# Fitting a helical minibinder to an MmcQ/YjbR family protein

The most distinctive residue at this site is a tryptophan in a target loop, right after two acidic residues. Nearby, a set of strands offers a mix of hydrophobic and small polar side chains. The target is an MmcQ/YjbR family DNA-binding protein from Leuconostoc pseudomesenteroides, and the binder is a 74-residue minibinder with three helices.

Target sequence: MTNNRHRDRIKHFTAFGQNLPHAKVYYREDWQIIYFELAGKMFGLMSPTLSDTAIITLKGNPDSNEELRDLYADISAGYHVNKRHWISVKLNTEELSDQEIDAMIKQSYLLVVNNLPVNIRQRITENNL

Starting binder: RRHRRSRAFRRFVRRFLRNVDRELRRNGPSGDSDKYAPALVIFRLALADRGLTVDDLEDEDRRLFRRLEREIAQ

That tryptophan is target Trp31, and binder Phe16, Val20, Lys35, Tyr36 and Ala39 start out gathered around it. Binder helix 2 continues across the strands, where Ile42 meets target Ile33, Leu45, Met46 and Ile55.

All structures here are model-generated, and the effects on binding are predicted from them, not measured. Each step mutates the parent, meaning the best binder so far.

## Step 1: Asn19His + Asp32Asn

It seems from the prediction that Asn19His + Asp32Asn, placed in the parent, is very unfavorable to binding. Binder Asn19 in helix 1 rests against target Asp30, while Asp32, in a binder loop, only grazes target Lys41 and Met42. The variant has no reliable pose to inspect. A bulkier ring at 19 or the lost negative charge near target Lys41 could be responsible. The starting design remains the parent.

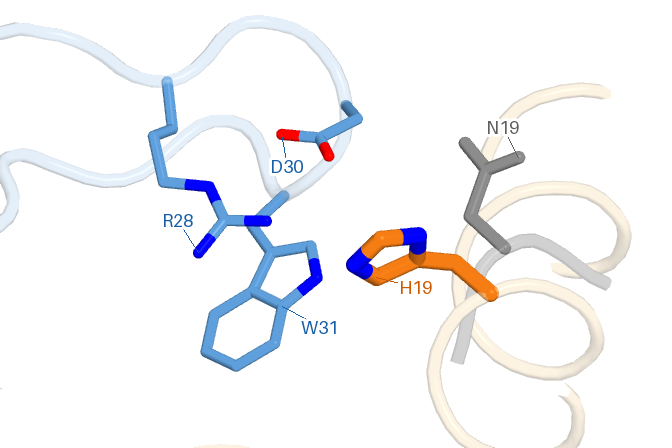
Asn19His is shown near target Arg28, Asp30 and Trp31, with the old side chain gray, the new one orange and target residues blue. Throughout, dashed lines are the polar contacts of just the one model drawn; a bond that most other predictions lack is treated as absent in the text.

## Step 2: Ile42Val + Glu69Met + Ile72Leu

Ile42Val + Glu69Met + Ile72Leu leaves a weaker predicted binder, so it is dropped. Val42 still reaches target Ile33 but loses target Leu45, Met46 and Ile55, and binder Pro38 comes away from target Leu45 and Thr57. The helix 3 mutations give up only marginal contacts. Valine is probably too short for this hydrophobic patch, although it is not tested alone.

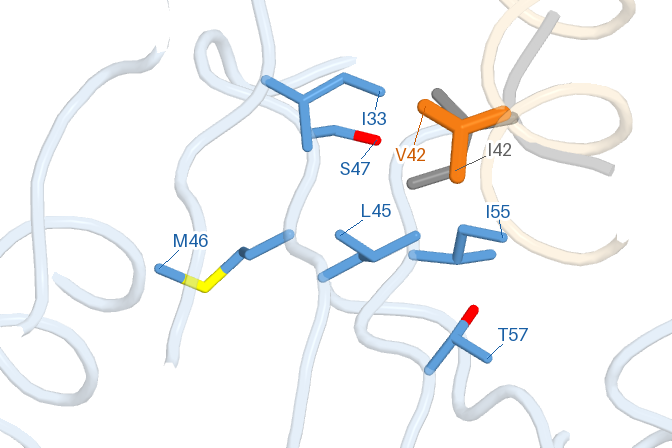
Ile42Val is shown with target Ile33, Leu45, Met46 and Ile55.

## Step 3: Asp32Asn + Leu45Ile

Binding-wise, the Asp32Asn + Leu45Ile variant is predicted to be severely impaired, and the parent stays. Binder Leu45 in helix 2 lies against target Thr53 and Ile55, and a beta-branched isoleucine may suit that helix less well. Asp32Asn is also a suspect, since both variants carrying it lack a dependable pose, but neither isolates it.

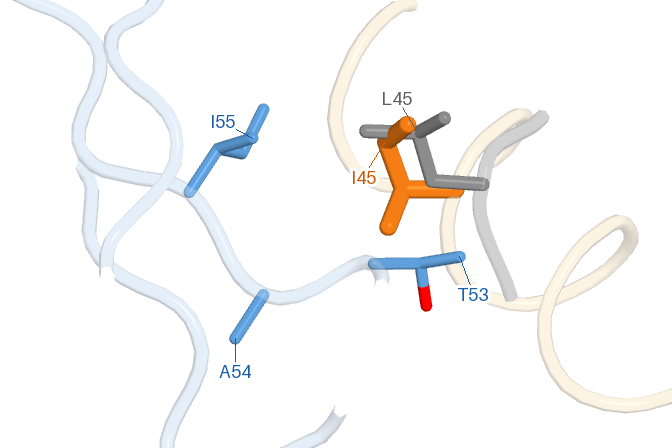
Binder Leu45Ile is shown beside target Thr53, Ala54 and Ile55.

## Step 4: Ile42Glu + Ala73Lys

Placed in the parent, Ile42Glu + Ala73Lys looks highly unfavorable to modelled binding and is discarded. Binder Ile42 occupies the hydrophobic patch, and Ala73 in helix 3 has a backbone hydrogen bond with target Asn82. No convincing complex emerges after the change. Burying a carboxylate among nonpolar side chains is a likely cost, though the lysine may contribute.

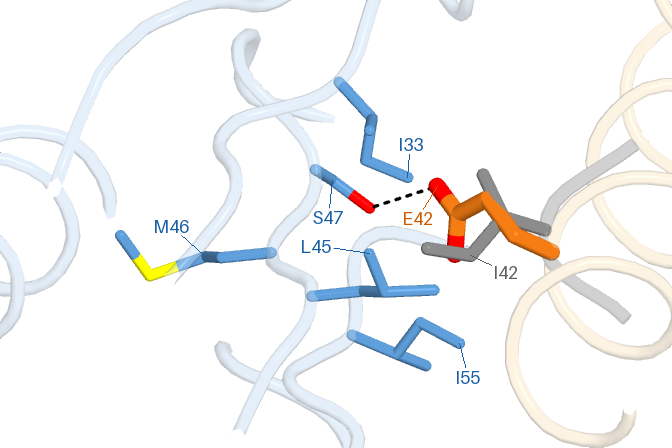
Ile42Glu is shown among target Ile33, Leu45, Met46 and Ile55.

## Step 5: Val41His + Arg50His

Val41His + Arg50His makes a stronger predicted binder, which becomes the parent. In helix 2, position 41 trades contact with target Tyr79 for target Gly78, where a flat ring could lie close to the backbone. Binder position 50 has no stable contact before or after, and Pro38 loses target Leu45. These small changes do not clearly explain the gain.

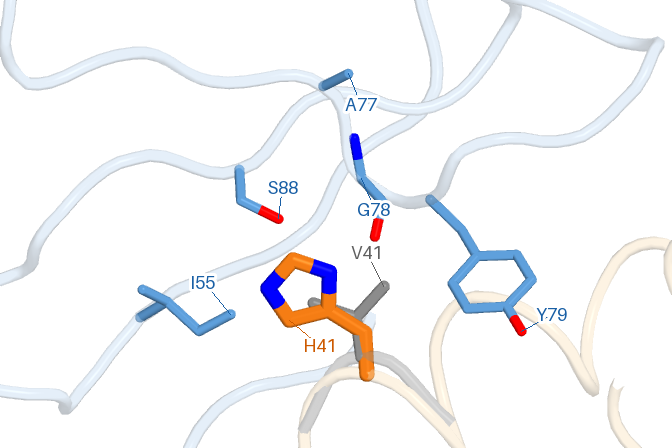
Val41His is shown with target Ala77, Gly78, Tyr79 and Ser88.

## Step 6: Asn19Leu + Lys35Gly + Gln74Trp

In predicted binding, the Asn19Leu + Lys35Gly + Gln74Trp variant is badly impaired and goes no further. Binder Lys35 leans on target Trp31 and Met42, despite the like charge of target Arg28 nearby. Glycine removes that side chain and may loosen helix 2. Leu19 would put a nonpolar group by target Asp30, while binder Gln74 has no lasting contact to lose. With no trustworthy pose, the cause stays uncertain.

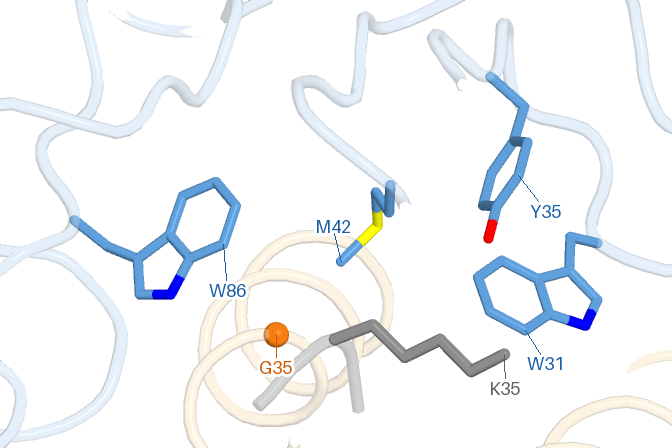
Lys35Gly is shown near target Trp31, Tyr35, Met42 and Trp86.

## Step 7: Glu23Ile + Ala39Gln

Glu23Ile + Ala39Gln appears strongly unfavorable to computed binding, so the parent is retained. Binder Glu23 in helix 1 forms a salt bridge with target Arg28, which isoleucine cannot make. Binder Ala39 sits against target Trp31, perhaps with no room for glutamine. Either could explain why the variant cannot be placed with confidence.

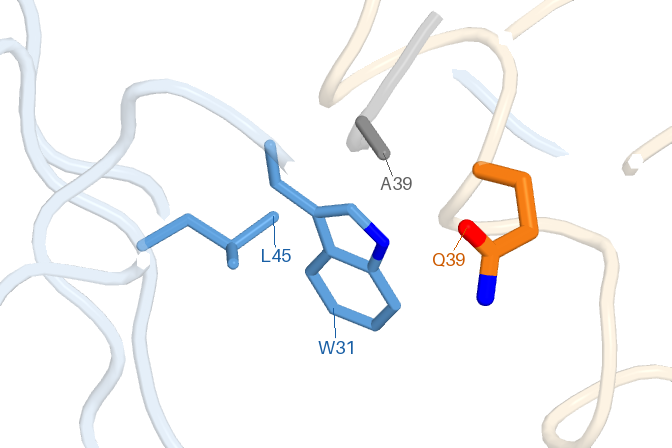
Ala39Gln is shown beside target Trp31 and Leu45.

## Step 8: Phe16Trp + Asp49Ser + Ile72Met

Phe16Trp + Asp49Ser + Ile72Met is expected to leave a much weaker binder and is set aside. In the parent, Phe16 contacts target Trp31, Asp49 hydrogen-bonds to target Ser51 and Thr53, and Ile72 just brushes target Val81. The larger ring might crowd the target tryptophan, or serine might fall short of aspartate's partners. The new pose is too uncertain to tell.

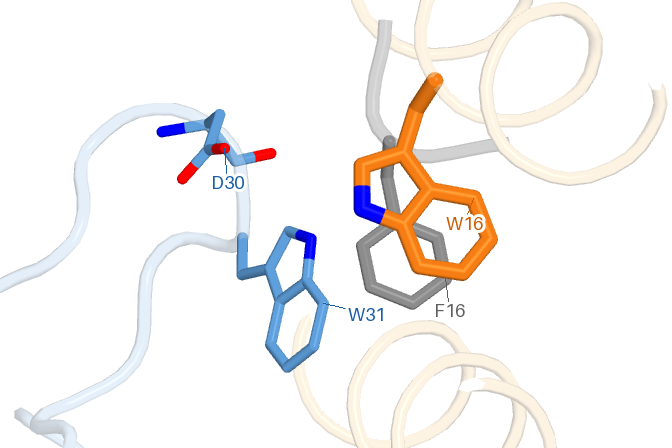
Phe16Trp is shown next to target Asp30 and Trp31.

## Step 9: Ala39Ser + Ile72Glu

Binding-wise, the Ala39Ser + Ile72Glu variant is computed to be greatly impaired, and it is not kept. It has no well-defined pose. Serine is only a little larger than alanine, so if binder position 39 is responsible, polarity beside target Trp31 may matter as well as size. The new charge at binder position 72, near target Val81, cannot be ruled out.

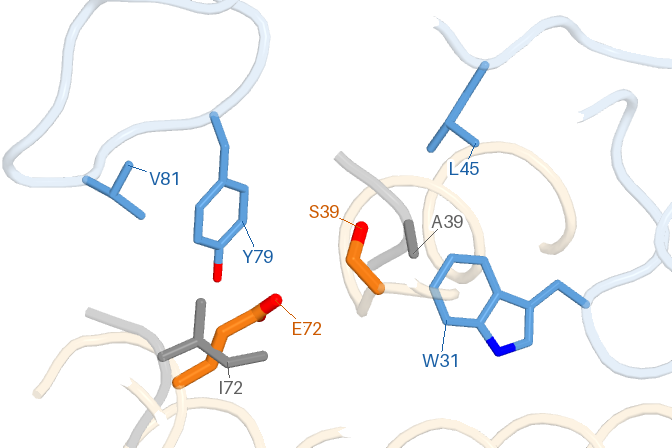
Ala39Ser + Ile72Glu is laid onto the earlier design's pose, with target Trp31, Leu45, Tyr79 and Val81.

## Step 10: Asn19Lys + Ala37Leu

In the parent, Asn19Lys + Ala37Leu seems very unfavorable to predicted binding, and it is rejected. Binder Asn19 touches target Asp30, and binder Ala37 touches target Tyr79. Lysine by an acid and leucine by an aromatic ring both sound reasonable, yet no credible pose results. One or both side chains may be too large for the space.

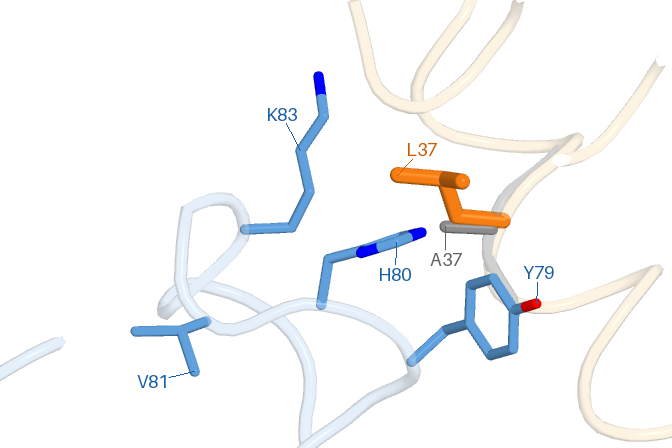
Ala37Leu is shown with target Tyr79, His80, Val81 and Lys83.

## Step 11: Tyr36Met + Ala39Asp + Asp49Leu

Tyr36Met + Ala39Asp + Asp49Leu leaves a far weaker modelled binder, so the parent stands. Binder positions 36 and 39 both lose target Trp31, and the pose is different. Leu49 now takes the patch of target Ile33, Leu45, Met46 and Ile55, with a backbone hydrogen bond to target Ser47. Plausibly, a charge at 39 disfavors the original arrangement while the leucine encourages another.

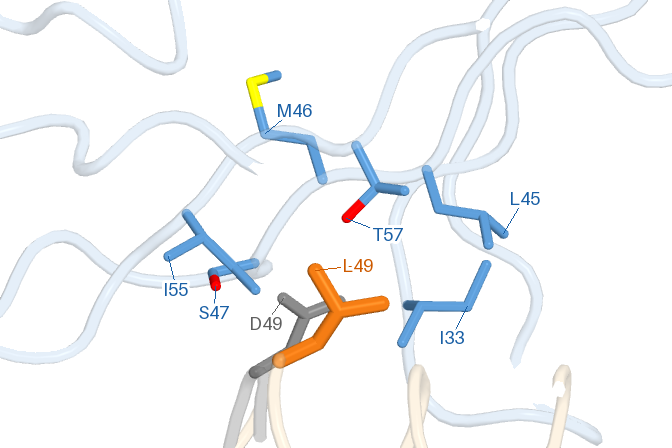
Asp49Leu is shown with target Ile33, Leu45, Met46, Ser47 and Ile55, with the old binder laid onto the new pose.

## Step 12: Pro38Ala + Ile42Tyr

For predicted binding, the Pro38Ala + Ile42Tyr variant is improved, and it takes over as parent. Tyr42 keeps target Ile33, Leu45 and Ile55 and adds Met46 and Thr57. It also hydrogen-bonds to the target backbone at Leu45 and Thr57 and to the Thr57 side chain. A ring tipped with a hydroxyl seems well suited to a hydrophobic patch with polar groups within reach.

Binder position 38 exchanges target Met42, Thr57 and Trp86 for target Leu45 and Tyr79, and binder Leu45 loses target Thr53. Removing proline may also relax helix 2, so neither mutation can take sole credit.

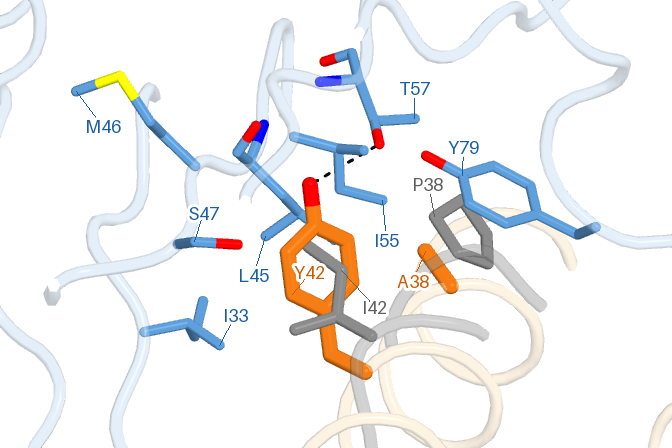
Pro38Ala + Ile42Tyr is shown with target Ile33, Leu45, Met46, Ile55, Thr57 and Tyr79.

## Step 13: Arg15Phe + Asp34Glu

The prediction suggests that Arg15Phe + Asp34Glu is unfavorable to binding in this parent, so it is dropped. Binder position 15 touches target Asp30 either way. In helix 2, Glu34 preserves the packing and hydrogen bond with target Trp86 but loses aspartate's salt bridge to target Lys83. The extra methylene may misplace the charge, though losing arginine near an acidic loop could also hurt.

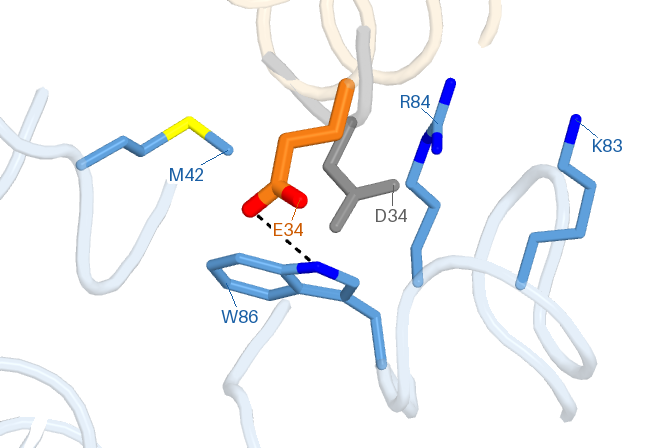
Asp34Glu is shown near target Met42, Lys83, Arg84 and Trp86.

## Step 14: Asp32Leu + Tyr36His

Asp32Leu + Tyr36His gives a weaker computed binder and is not carried forward. Leu32 loses a glancing contact with target Lys41. His36 still meets target Trp31, but its smaller, more polar ring may cover it less well. The complex is still recognizable without binder Asp32, so that charge is not essential to the pose in this parent.

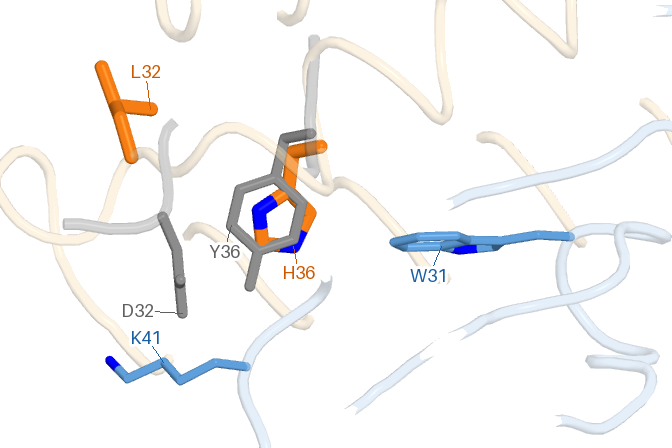
Asp32Leu + Tyr36His is shown with target Trp31 and Lys41.

## Step 15: Phe12Trp + Asp49Leu + Arg66Glu

Binding-wise, the Phe12Trp + Asp49Leu + Arg66Glu variant is predicted to be improved, making it the new parent. Trp12 in helix 1 stays against target Gln32 and replaces packing on target Trp31 with a hydrogen bond to its backbone, something a phenylalanine ring cannot offer. Leu49 gives up a hydrogen bond to target Thr53 and lies against target Thr53 and Lys90. Binder position 66 stays clear of the interface.

The pose shifts too. Binder Asn19 gains a hydrogen bond to the backbone of target Asp30, Asp34 pairs with target Lys59, and Ala38 moves from target Leu45 to Trp86. Binder Tyr42 loses target Met46 and its bond to the target Leu45 backbone. No single mutation is isolated, but Asp49Leu, also present in step 11, is evidently acceptable in different company.

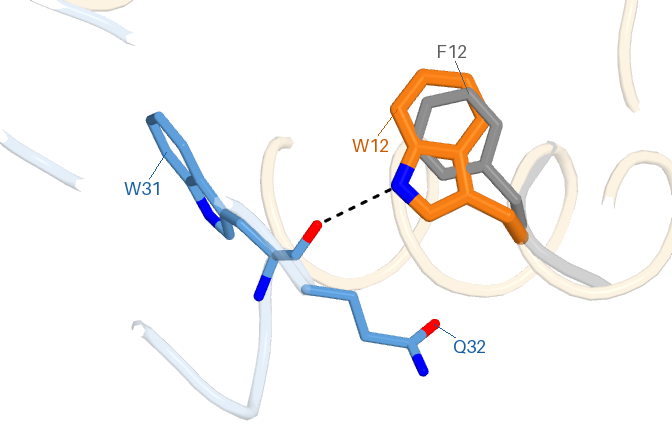
Phe12Trp is shown beside target Trp31 and Gln32, with the old binder laid onto the new pose.

## Step 16: Glu23Lys + Ala37Pro + Glu69Lys

Added to the parent, Glu23Lys + Ala37Pro + Glu69Lys looks highly unfavorable to predicted binding and is discarded. Binder Glu23 pairs with target Arg28 and hydrogen-bonds to target Trp31, although it also lies near target Asp30. Lysine would face the arginine with a like charge. Binder Ala37 now has no firm contact, but proline could distort helix 2, and Glu69 only skims target Tyr79. There is no reliable pose to distinguish these possibilities.

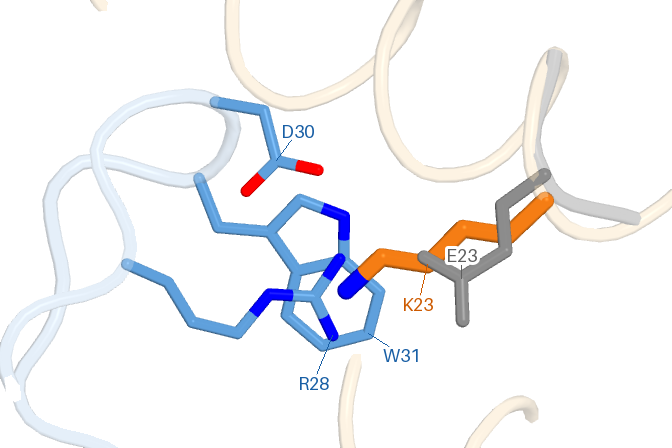
Glu23Lys is laid onto the earlier design's pose, near target Arg28, Asp30 and Trp31.

## Step 17: Phe16Leu + Ala38Phe + His41Ile

Phe16Leu + Ala38Phe + His41Ile leaves a weaker predicted binder, and the parent is kept. Leu16 still touches target Trp31, and Phe38 spreads from target Trp86 onto Leu45, Thr57, Gly78 and Tyr79. However, the parent's His41 nestles among target Thr57, Ala77, Gly78 and Trp86 and hydrogen-bonds to Ser88, whereas Ile41 reaches only target Tyr79.

As the pose shifts, binder Trp12 moves its hydrogen bond from the target Trp31 backbone to Gln32. Binder Asp34 loses its salt bridge with target Lys59, and Tyr42 loses a hydrogen bond to target Ser47. The added packing apparently does not repay the lost polar contacts.

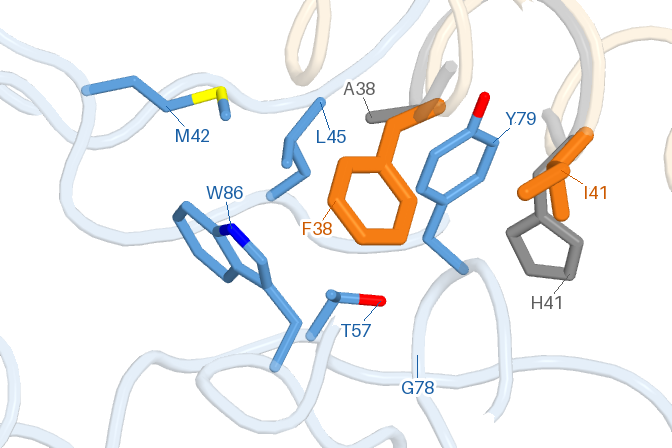
Ala38Phe + His41Ile is shown with target Leu45, Thr57, Gly78, Tyr79 and Trp86, with the old binder laid onto the new pose.

## Step 18: Ser30Gly + Lys35Ala

In modelled binding, the Ser30Gly + Lys35Ala variant is impaired, so it is not adopted. Ala35 keeps target Met42 but loses target Trp31 and Tyr35. Binder His41 also loses target Trp86, and binder Leu45 loses target Ser76 and Ser88, while Ala38 gains target Met42. Lysine's long chain seems worth its proximity to target Arg28. Binder position 30 makes no stable contact either way, though glycine could loosen its loop.

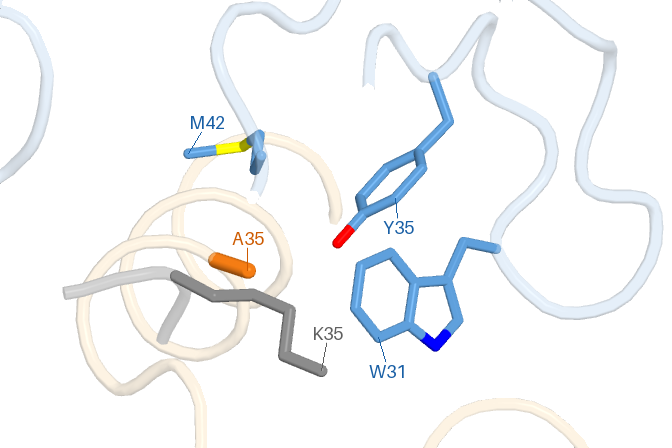
Lys35Ala is shown with target Trp31, Tyr35 and Met42.

## What this target wants from a binder

The best design is the one from step 15, predicted to bind far better than the start. It carries Phe12Trp + Pro38Ala + Val41His + Ile42Tyr + Asp49Leu + Arg50His + Arg66Glu.

Final binder: RRHRRSRAFRRWVRRFLRNVDRELRRNGPSGDSDKYAAALHYFRLALALHGLTVDDLEDEDRRLFERLEREIAQ

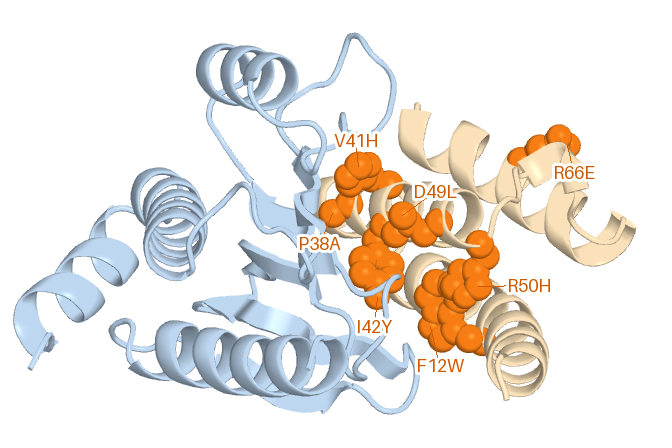
The whole final complex is shown with the target pale blue, the binder pale orange and the side chains that differ from the start as orange spheres.

Because the mutations come in groups, preferences at single positions are inferences. Around target Trp31, the predictions favor a close-fitting enclosure: aromatic rings at binder positions 16 and 36, valine at 20, a long side chain at 35 and alanine at 39. Binder Trp12, Asn19 and Glu23 add hydrogen bonds to that target loop, and the acids at binder positions 23 and 34 pair with target Arg28 and Lys59.

Across the strands, the predictions favor a small residue at binder position 38, followed by rings that both pack and hydrogen-bond: His41 toward target Ser88, and Tyr42 on the hydrophobic patch beside target Ser47. Leucines at binder positions 45 and 49 extend the contact along helix 2.

They disfavor designs with polar or larger residues at binder position 39, a shortened or charged side chain at 42, a truncated one at 35, or replacements for Asn19 and Glu23. They also argue against extra hydrophobic bulk that comes at the cost of well-placed hydrogen bonds and salt bridges.